# Side-chain replacements in a nanobody modelled against TusC

A phenylalanine on one helix is the most distinctive residue of the site considered here, on TusC, a sulfurtransferase complex subunit from Motilimonas. The binder is a nanobody (VHH) of 120 residues.

Target sequence: MKLAILNTQAPHGNANARESLDAVLALSAFTEQLTVLFSGDGVYQLQPNQQPQAIMQRHIEPMFKLLDLYDVESVFVSLEDCQQRHLDPTQLAIPVTALSASDFNQVLQQQQYLIKF

Starting nanobody: QVQLVETGGGLVQAGGSLRLSCAASGNISSIKVFGWFRQAPGKQRELVAAIFSSGVELYADSVKGRFTISRDNTKGSVYLQMNSLKPEDTAVYYCAAAGRYGGYTGELYWGRGTQVTVSS

Folding the sequences together gives this model.
């Protein structure tokens, strides 16, 4: 089953961001075809948790690093949303593939299931 | 652990309805997602619907609009209301449950399954 989780909201002030992380980890038990995407303010979830004043002080980064342990290789981010927010996709907390708007939409259209957070 | 017992399967004519129930017992406080899976003869087991502790619901395209998953958070019971049943829905239906780190820790539990048969 091809299943995608789309993260659209900023971390740490939003229960949806934490619930998205719980869903990703739990769903890894149900399918091996899991795709995780970040767009809009969701791209902020990928900022490194290195700054004491950063709003991303919750332990979201360690949970997403478990994706690599489970061989979840399909982790995508919107290039445009990163650029608009002055984020460099190569400097994020986990390895991601930055996609153009057209490629991002193509990935979404290929999914049998989409859960938006 | 966690033990899962499915009930409510049976024989029904096309267009009919069934309601499956899954009774969960044991240490259910750690469960983050319940799911219903099905396996038809000669096919692989597939996810039909899932419900998260947050209340978020997920459905396979083939059942969207016809099936509804729900959960009684106080009892840990999970239900699958199946409407407008088709012969293609014939399968053994399994309840499944996973903890927060289910894929990582191996906290994945399965029921024994209940047969659903939809006659034309």
């Amino acid at each position: 089953m091809k299943l995608a989780i789309l993260n659209t909201q900023a971390p740490h002030g939003n229960a949806n961001a934490r619930e998205s992380l719980d869903a990703v980890l739990a769903l890894s038990a149900f399918t091996e075809q899991l795709t995780v995407l970040f767009s809009g303010d969701g791209v902020y979830q990928l900022q490194p948790n290195q700054q004491p004043q950063a709003i991303m002080q919750r332990h979201i980064e360690p949970m997403f690093k478990l994706l690599d342990l489970y061989d979840v290789e399909s982790v995508f981010v919107s290039l445009e949303d990163c650029q608009q927010r002055h984020l460099d996709p190569t400097q994020l907390a986990i390895p991601v593939t930055a996609l153009s708007a057209s490629d991002f939409n193509q990935v979404l259209q290929q999914q049998q299931y989409l859960i938006k957070f | 652990q966690v033990q899962l017992v499915e009930t409510g399967g049976g024989l029904v004519q096309a267009g009919g309805s069934l309601r499956l129930s899954c009774a969960a017992s044991g240490n259910i406080s750690s469960i983050k997602v319940f799911g219903w899976f099905r396996q038809a003869p000669g096919k692989q087991r597939e996810l039909v619907a899932a419900i998260f502790s947050s209340g978020v619901e997920l459905y396979a395209d083939s059942v969207k609009g016809r099936f509804t998953i729900s959960r009684d958070n106080t009892k840990g019971s999970v239900y699958l209301q199946m409407n407008s049943l088709k012969p293609e829905d014939t399968a053994v239906y399994y309840c499944a449950a996973a903890g927060r780190y289910g894929g990582y820790t191996g906290e994945l539990y399965w029921g024994r399954g209940t047969q659903v048969t939809v006659s034309s």

All structures and outcomes here are computational predictions, plausible estimates rather than measured results. Each step makes replacements in the nanobody and compares the variant with the baseline, the best design so far. Numbering runs sequentially along each chain and follows no antibody scheme.

## 1. A50Q/F52L/G102D

The replacements A50Q/F52L/G102D alter CDR2 and CDR3. The starting design cannot be placed reliably on TusC, so the old residues have no known partners. The variant ranks lower and is set aside. Its placement is also uncertain, leaving no contacts to explain the result.

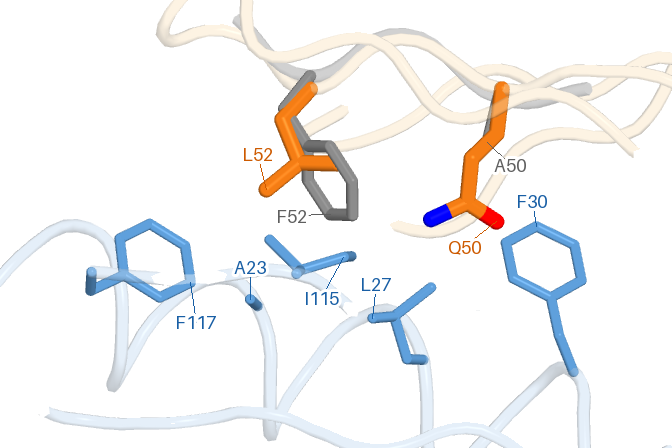
F52L and A50Q near target A23, L27 and F30, with old side chains in gray, new ones in orange and target residues in blue. In every panel, a dashed line is a polar contact in that particular model; a bond that most other predictions lack is treated as absent in the text.

## 2. F52I

F52I alone exchanges a CDR2 aromatic ring, still without defined contacts, for a branched aliphatic group. This design ranks higher and becomes the baseline. The nanobody now adopts a credible pose, with I52 against target A23 and L27. A compact hydrophobic side chain probably fits this helical surface more easily than a ring.

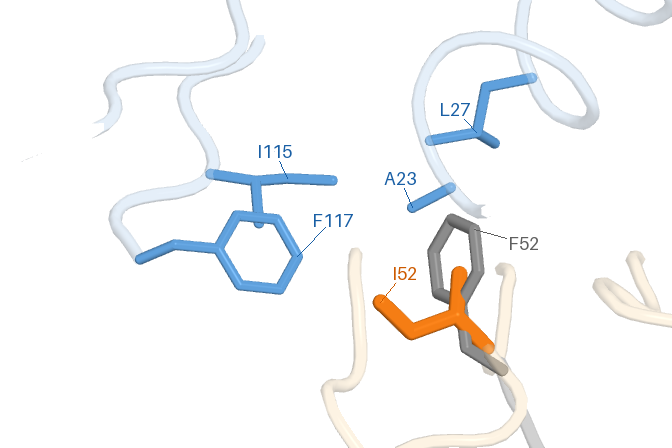
F52I with target A23, L27, I115 and F117.

## 3. F34Y/I52T/A97L

In F34Y/I52T/A97L, threonine takes the place of the isoleucine lying on target A23 and L27, while the other two replacements enlarge residues that graze target F30. Binding is predicted to weaken sharply, and the variant is dropped. No dependable pose remains. A hydroxyl may be unwelcome on that nonpolar patch, although either enlargement could also be responsible.

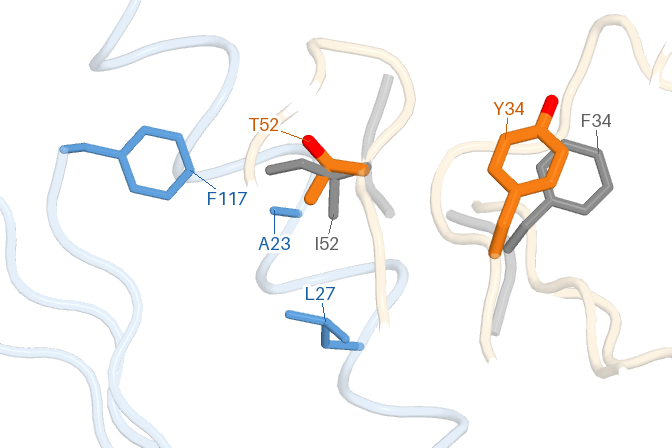
I52T and F34Y with target A23, L27 and F117.

## 4. G35A/I52V/Y104D

G35A/I52V/Y104D changes a glycine at the edge of target F30, the isoleucine on A23 and L27, and a CDR3 tyrosine resting on L69 and Y70. The ranking is essentially unchanged, so the baseline stays. Nanobody V52 reaches only A23, D104 has no stable partner, and V33 leaves F30. New contacts may compensate: nanobody L47 meets target Y113, and A98 settles onto A26 and F30.

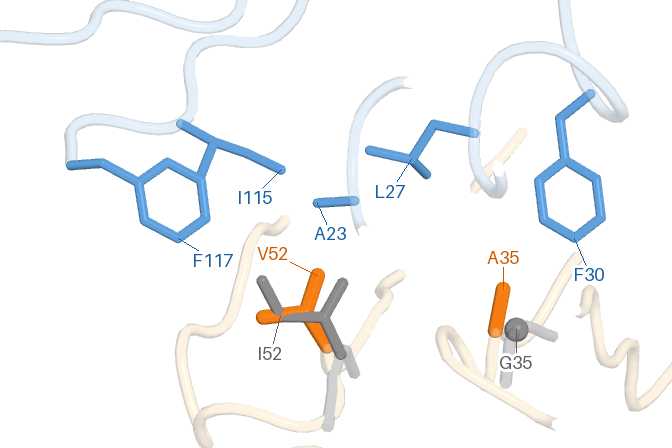
I52V and G35A with target A23, L27, F30, I115 and F117.

## 5. G35V/A98V/Y104F

Nanobody G35 lightly touches target F30, A98 skims A26, A29 and F30, and Y104 lies on L69 and Y70. With G35V/A98V/Y104F, the design ranks much lower and is not kept. The model can no longer place it with confidence. Branched valines may crowd the helix where small residues sat, but the missing tyrosine hydroxyl cannot be excluded as a cause.

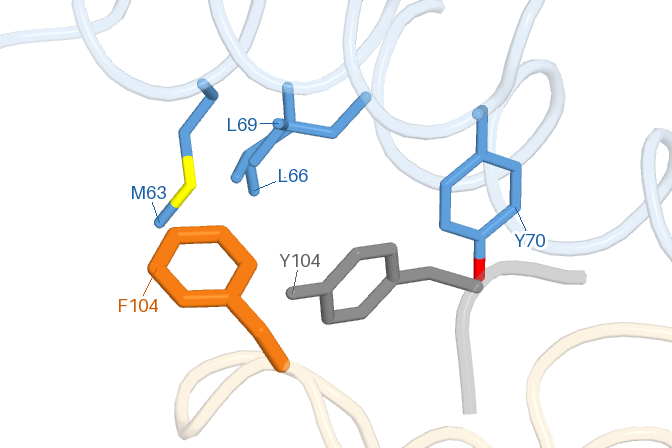
Y104F with target M63, L66, L69 and Y70, the variant superposed on the earlier design's pose.

## 6. L58K/A96I/G99V

The set L58K/A96I/G99V affects a CDR2 leucine on target strand residues Y113 and I115, an alanine on F30, and a glycine just reaching A26. A large loss of binding is predicted, and the baseline holds. The pose again becomes uncertain. Lysine brings charge to a hydrophobic patch and the other replacements add bulk beside the helix; any of them could account for the drop.

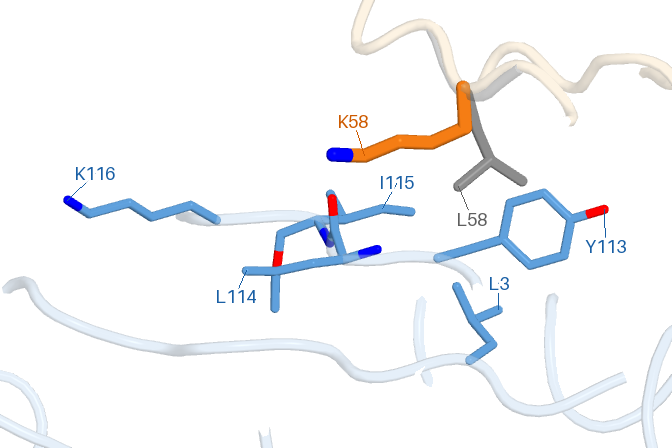
L58K with target L3, Y113, I115 and neighbouring strand residues, the variant overlaid on the earlier design's pose.

## 7. E57P/L58F/G106V

Of the residues changed by E57P/L58F/G106V, only L58 has steady contacts, with target Y113 and I115. The combination is predicted to strengthen binding and is carried forward. Nanobody F58 extends its reach to target M1 and L3, while P57 brushes Y113. In CDR3, V106 lies against L25 and Y70 and forms a backbone hydrogen bond with Y70. Nanobody A98 also closes on A26, though Y104 leaves L69. Wider hydrophobic coverage at both ends of the site is a plausible reason, with the individual shares unknown.

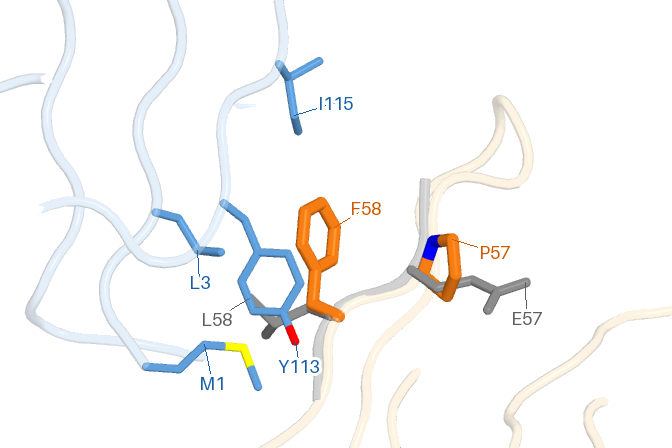
L58F and E57P with target M1, L3, Y113 and I115, the old binder superposed on the new pose.

## 8. V33A/V56I/G103D

V33A/V56I/G103D shortens a CDR1 valine that spans target A26, L27 and F30. Nanobody V56 has no stable partner, and G103 grazes L66. The variant ranks about level with the baseline, which is retained. A33 keeps only F30, while I56 and D103 make faint contact with target I115 and R18, respectively. Nanobody R100 gains L25 as L108 loses A29, so small gains and losses may cancel.

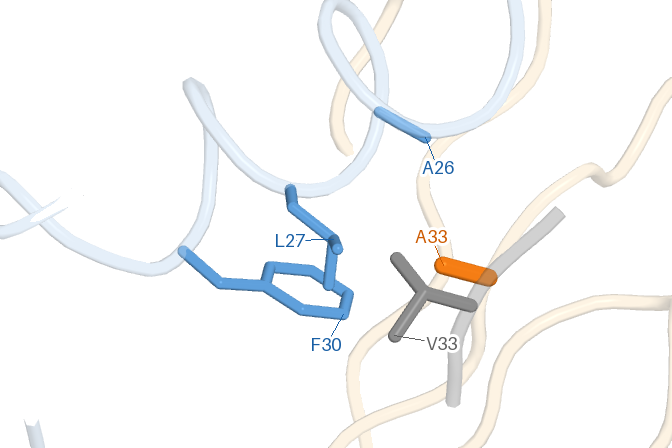
V33A with target A26, L27 and F30.

## 9. F58L/Y59K/A97V

Before F58L/Y59K/A97V, nanobody F58 covers target M1, L3, Y113 and I115, Y59 makes a backbone hydrogen bond with Y113, and A97 borders F30. The replacements are predicted to weaken binding and are not adopted. L58 no longer reaches M1, whereas K59 keeps the hydrogen bond and V97 stays peripheral. Reduced coverage may contribute, but the cost could equally come from the lysine or valine in ways the contacts do not show.

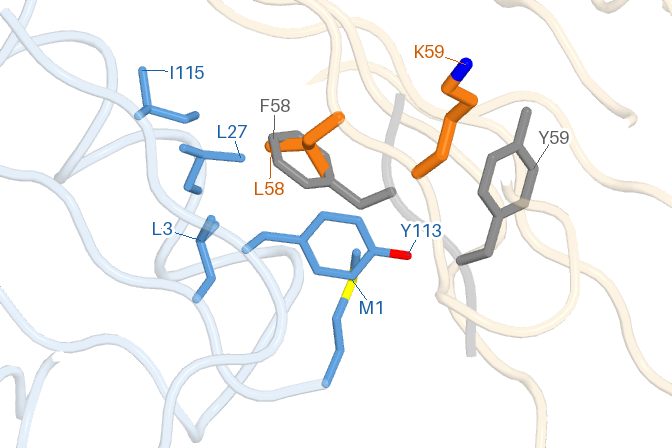
F58L and Y59K with target M1, L3, L27, Y113 and I115.

## 10. S54I/R100V/G102P

S54I/R100V/G102P replaces two residues without steady contacts and an arginine in a mixed environment: nanobody R100 forms a salt bridge with target D22 but lies near the similarly charged R18. The result ranks higher and becomes the baseline. I54 meets target F117, V100 lies across D22, L25 and A26, and nanobody Y104 gains R18 and L25. Added packing and relief of repulsion probably outweigh the lost salt bridge. P102 has no stable partner, though it may stiffen the loop.

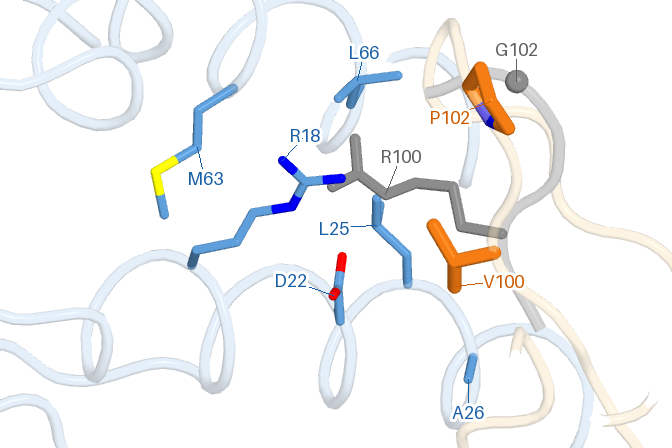
R100V and G102P with target R18, D22, L25, A26 and L66.

## 11. F34Q/V56I/G103D

F34Q/V56I/G103D concerns the margins: nanobody F34 grazes target F30, V56 grazes I115, and G103 has no lasting contact. Predicted binding hardly changes, and the baseline is kept. I56 sits more fully on I115, Q34 remains marginal, and D103 finds no partner. Nanobody Y104 loses a backbone hydrogen bond with target Y70, which may offset the extra packing.

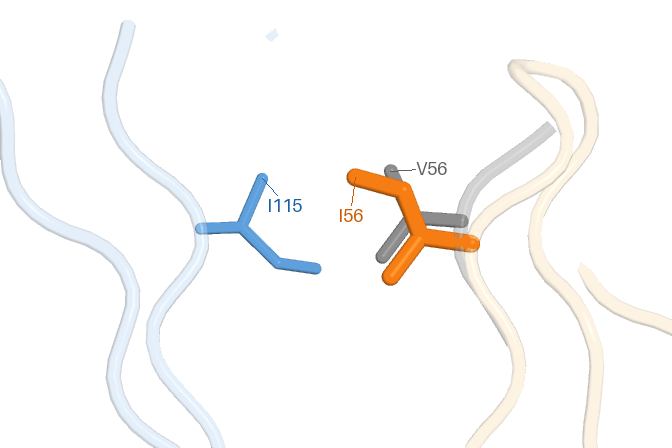
V56I with target I115.

## 12. F58W/Y59F/V106T

F58W/Y59F/V106T alters the ring on target M1, L3, Y113 and I115, the tyrosine hydrogen-bonded to Y113, and the valine on L25 and Y70. The variant ranks far lower and is discarded. W58 loses L3, T106 keeps only L25, and the backbone hydrogen bonds to Y113 and Y70 both disappear. An oversized ring or a polar group at 106 could have unsettled the fit, but this step cannot separate the replacements.

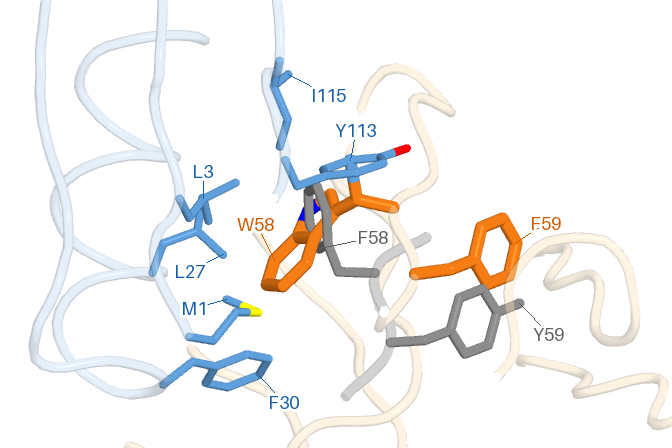
F58W and Y59F with target M1, L3, L27, F30, Y113 and I115.

## 13. G35W

The single replacement G35W puts the largest side chain where glycine only skirts target F30. It is predicted to weaken binding greatly, so glycine stays. W35 does pack against F30, but nanobody V33 and L47 lose that ring and K32 loses A26. The indole apparently occupies space that lets its neighbours approach the helix.

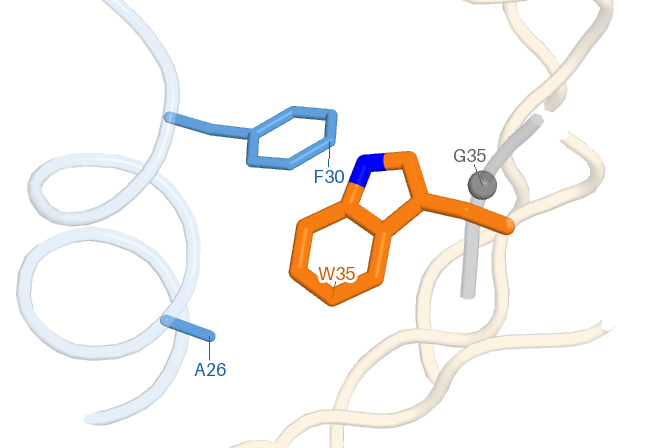
G35W with target A26 and F30.

## 14. Y59F

Y59F removes only the hydroxyl from the nanobody residue that makes a backbone hydrogen bond with target Y113. The design ranks about the same, and Y59 is retained. The bond persists, as expected if it uses the main chain of residue 59. The loss in step 12 therefore more likely stems from F58W, V106T or the combination.

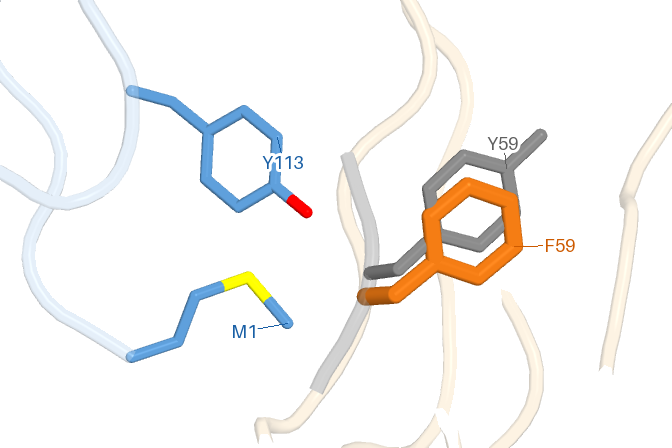
Y59F with target M1 and Y113.

## 15. V33A/F34M/F58I

Nanobody V33 rests on target A26, L27 and F30, F34 borders F30, and F58 covers M1, L3, Y113 and I115. V33A/F34M/F58I leaves predicted binding much as it was and is not carried forward. A33 retains F30, M34 stays peripheral, and I58 keeps all its partners except I115. Nanobody K32 and V100 lose packing on A26 and D22, respectively. The contacts do not explain why these losses cost so little, but position 58 evidently need not be aromatic.

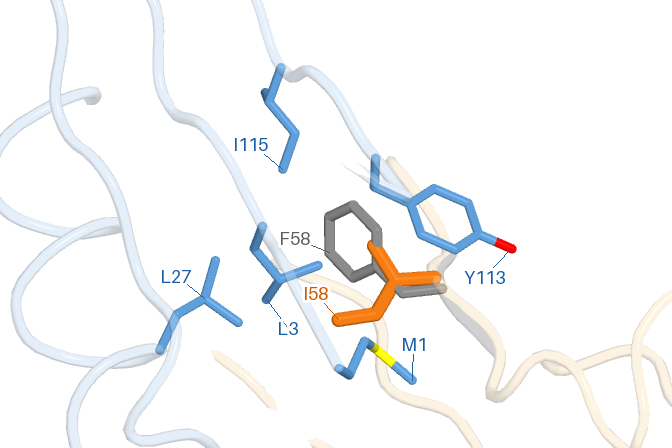
F58I with target M1, L3, L27, Y113 and I115.

## 16. G35L

G35L introduces a medium-sized aliphatic group at the glycine bordering target F30. This variant ranks lower, leaving the baseline in place. Like tryptophan, L35 contacts F30 while nanobody V33 and L47 lose it and K32 loses A26. New contacts from nanobody S53 and I54 to target E19 do not make up the difference. Crowding is again the likely cause, consistent with alanine being tolerated in step 4.

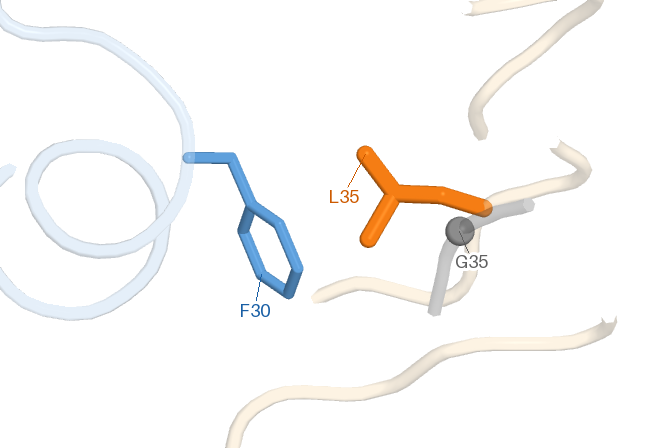
G35L with target F30.

## 17. V33A/G103D/Y104G

V33A/G103D/Y104G changes the valine on target A26, L27 and F30, a glycine without steady contacts, and a tyrosine that lies on R18, L21, L25 and L66 and makes a backbone hydrogen bond with Y70. The model predicts stronger binding, and all three replacements enter the baseline. A33 keeps F30, D103 brushes L66, and G104 only skims the target, while nanobody Y101 gains a backbone hydrogen bond with R18. Glycine may let CDR3 settle differently despite the lost packing. V33A and G103D both appeared in neutral variants, which points toward Y104G without isolating it.

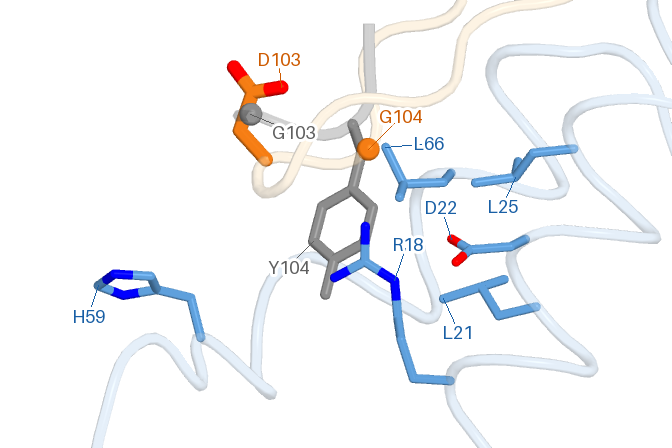
Y104G and G103D with target R18, L21, D22, L25 and L66.

## 18. K32R/V100F/V106T

K32R/V100F/V106T replaces a lysine salt-bridged to target D22, the valine on D22, L25 and A26, and the valine on L25 and Y70. Predicted binding weakens markedly, and the baseline stands. R32 loses the salt bridge, F100 keeps only L25, and T106 hydrogen-bonds to Y70 but leaves L25. Despite some gains elsewhere, nanobody L47 and A96 lose F30, and Y101 loses its bond with R18. The larger side chains may displace the nanobody along the helix, although V106T, shared with step 12, is also suspect.

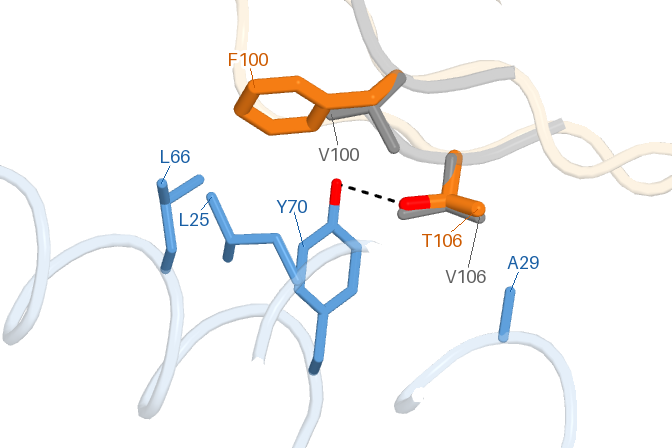
V100F and V106T with target L25, A29, L66 and Y70, the old binder overlaid on the new pose.

## 19. F34L/Y101T/L108A

F34L/Y101T/L108A affects a residue at the edge of target F30, the tyrosine with a backbone hydrogen bond to R18, and a leucine on A29 and F30. The ranking barely moves, and the baseline is unchanged. L34 remains marginal and T101 preserves the bond, suggesting that neither aromatic ring is essential. A108 only grazes A29, while nanobody L47 loses F30 and V100 loses D22; why this costs so little is unclear.

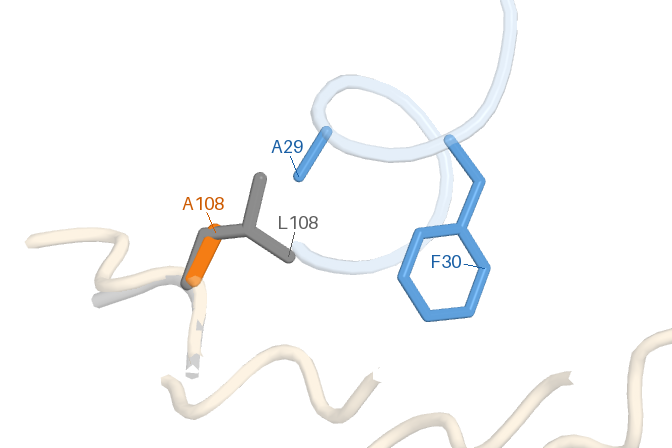
L108A with target A29 and F30.

## The final design and what TusC favors

The best design is that of step 17, carrying V33A/F52I/S54I/E57P/L58F/R100V/G102P/G103D/Y104G/G106V. It ranks far higher than the start, and its interface is predicted with confidence.

Final nanobody: QVQLVETGGGLVQAGGSLRLSCAASGNISSIKAFGWFRQAPGKQRELVAAIISIGVPFYADSVKGRFTISRDNTKGSVYLQMNSLKPEDTAVYYCAAAGVYPDGTVELYWGRGTQVTVSS

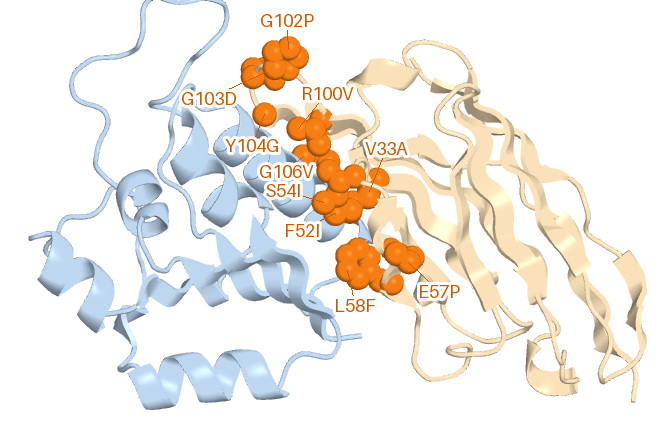
The final complex, with the target in pale blue, the nanobody in pale orange and side chains that differ from the start as orange spheres.

The predictions favor a largely hydrophobic surface with room for target F30. Nanobody A33, A50, A96 and A98 surround that ring together with F37, L47 and L108. Position 35 should stay very small, since leucine and tryptophan each rank lower when introduced alone.

In CDR2, the model favors a compact aliphatic residue at 52 against target L27, with isoleucine the only replacement to rank higher on its own. Hydrophobic residues at 54 and 56 cover F117 and I115. Phenylalanine at 58 spans M1, L3, L27, Y113 and I115; isoleucine appears acceptable there, whereas variants with lysine or tryptophan rank far lower.

In CDR3, the favored design places valine at 100 on target D22, L25 and A26, valine at 106 on L25 and Y70, and glycine at 104. Polar contacts complete the interface: nanobody K32 pairs with D22, D61 hydrogen-bonds to Q112, and backbone hydrogen bonds join 59 to Y113, 101 and 102 to R18, and 106 to Y70. Positions 34 and 101 appear fairly permissive. The predictions argue most clearly against bulk at 35 and, more tentatively because the replacements came in groups, against enlarging 96 to 99 or placing threonine at 52 or 106.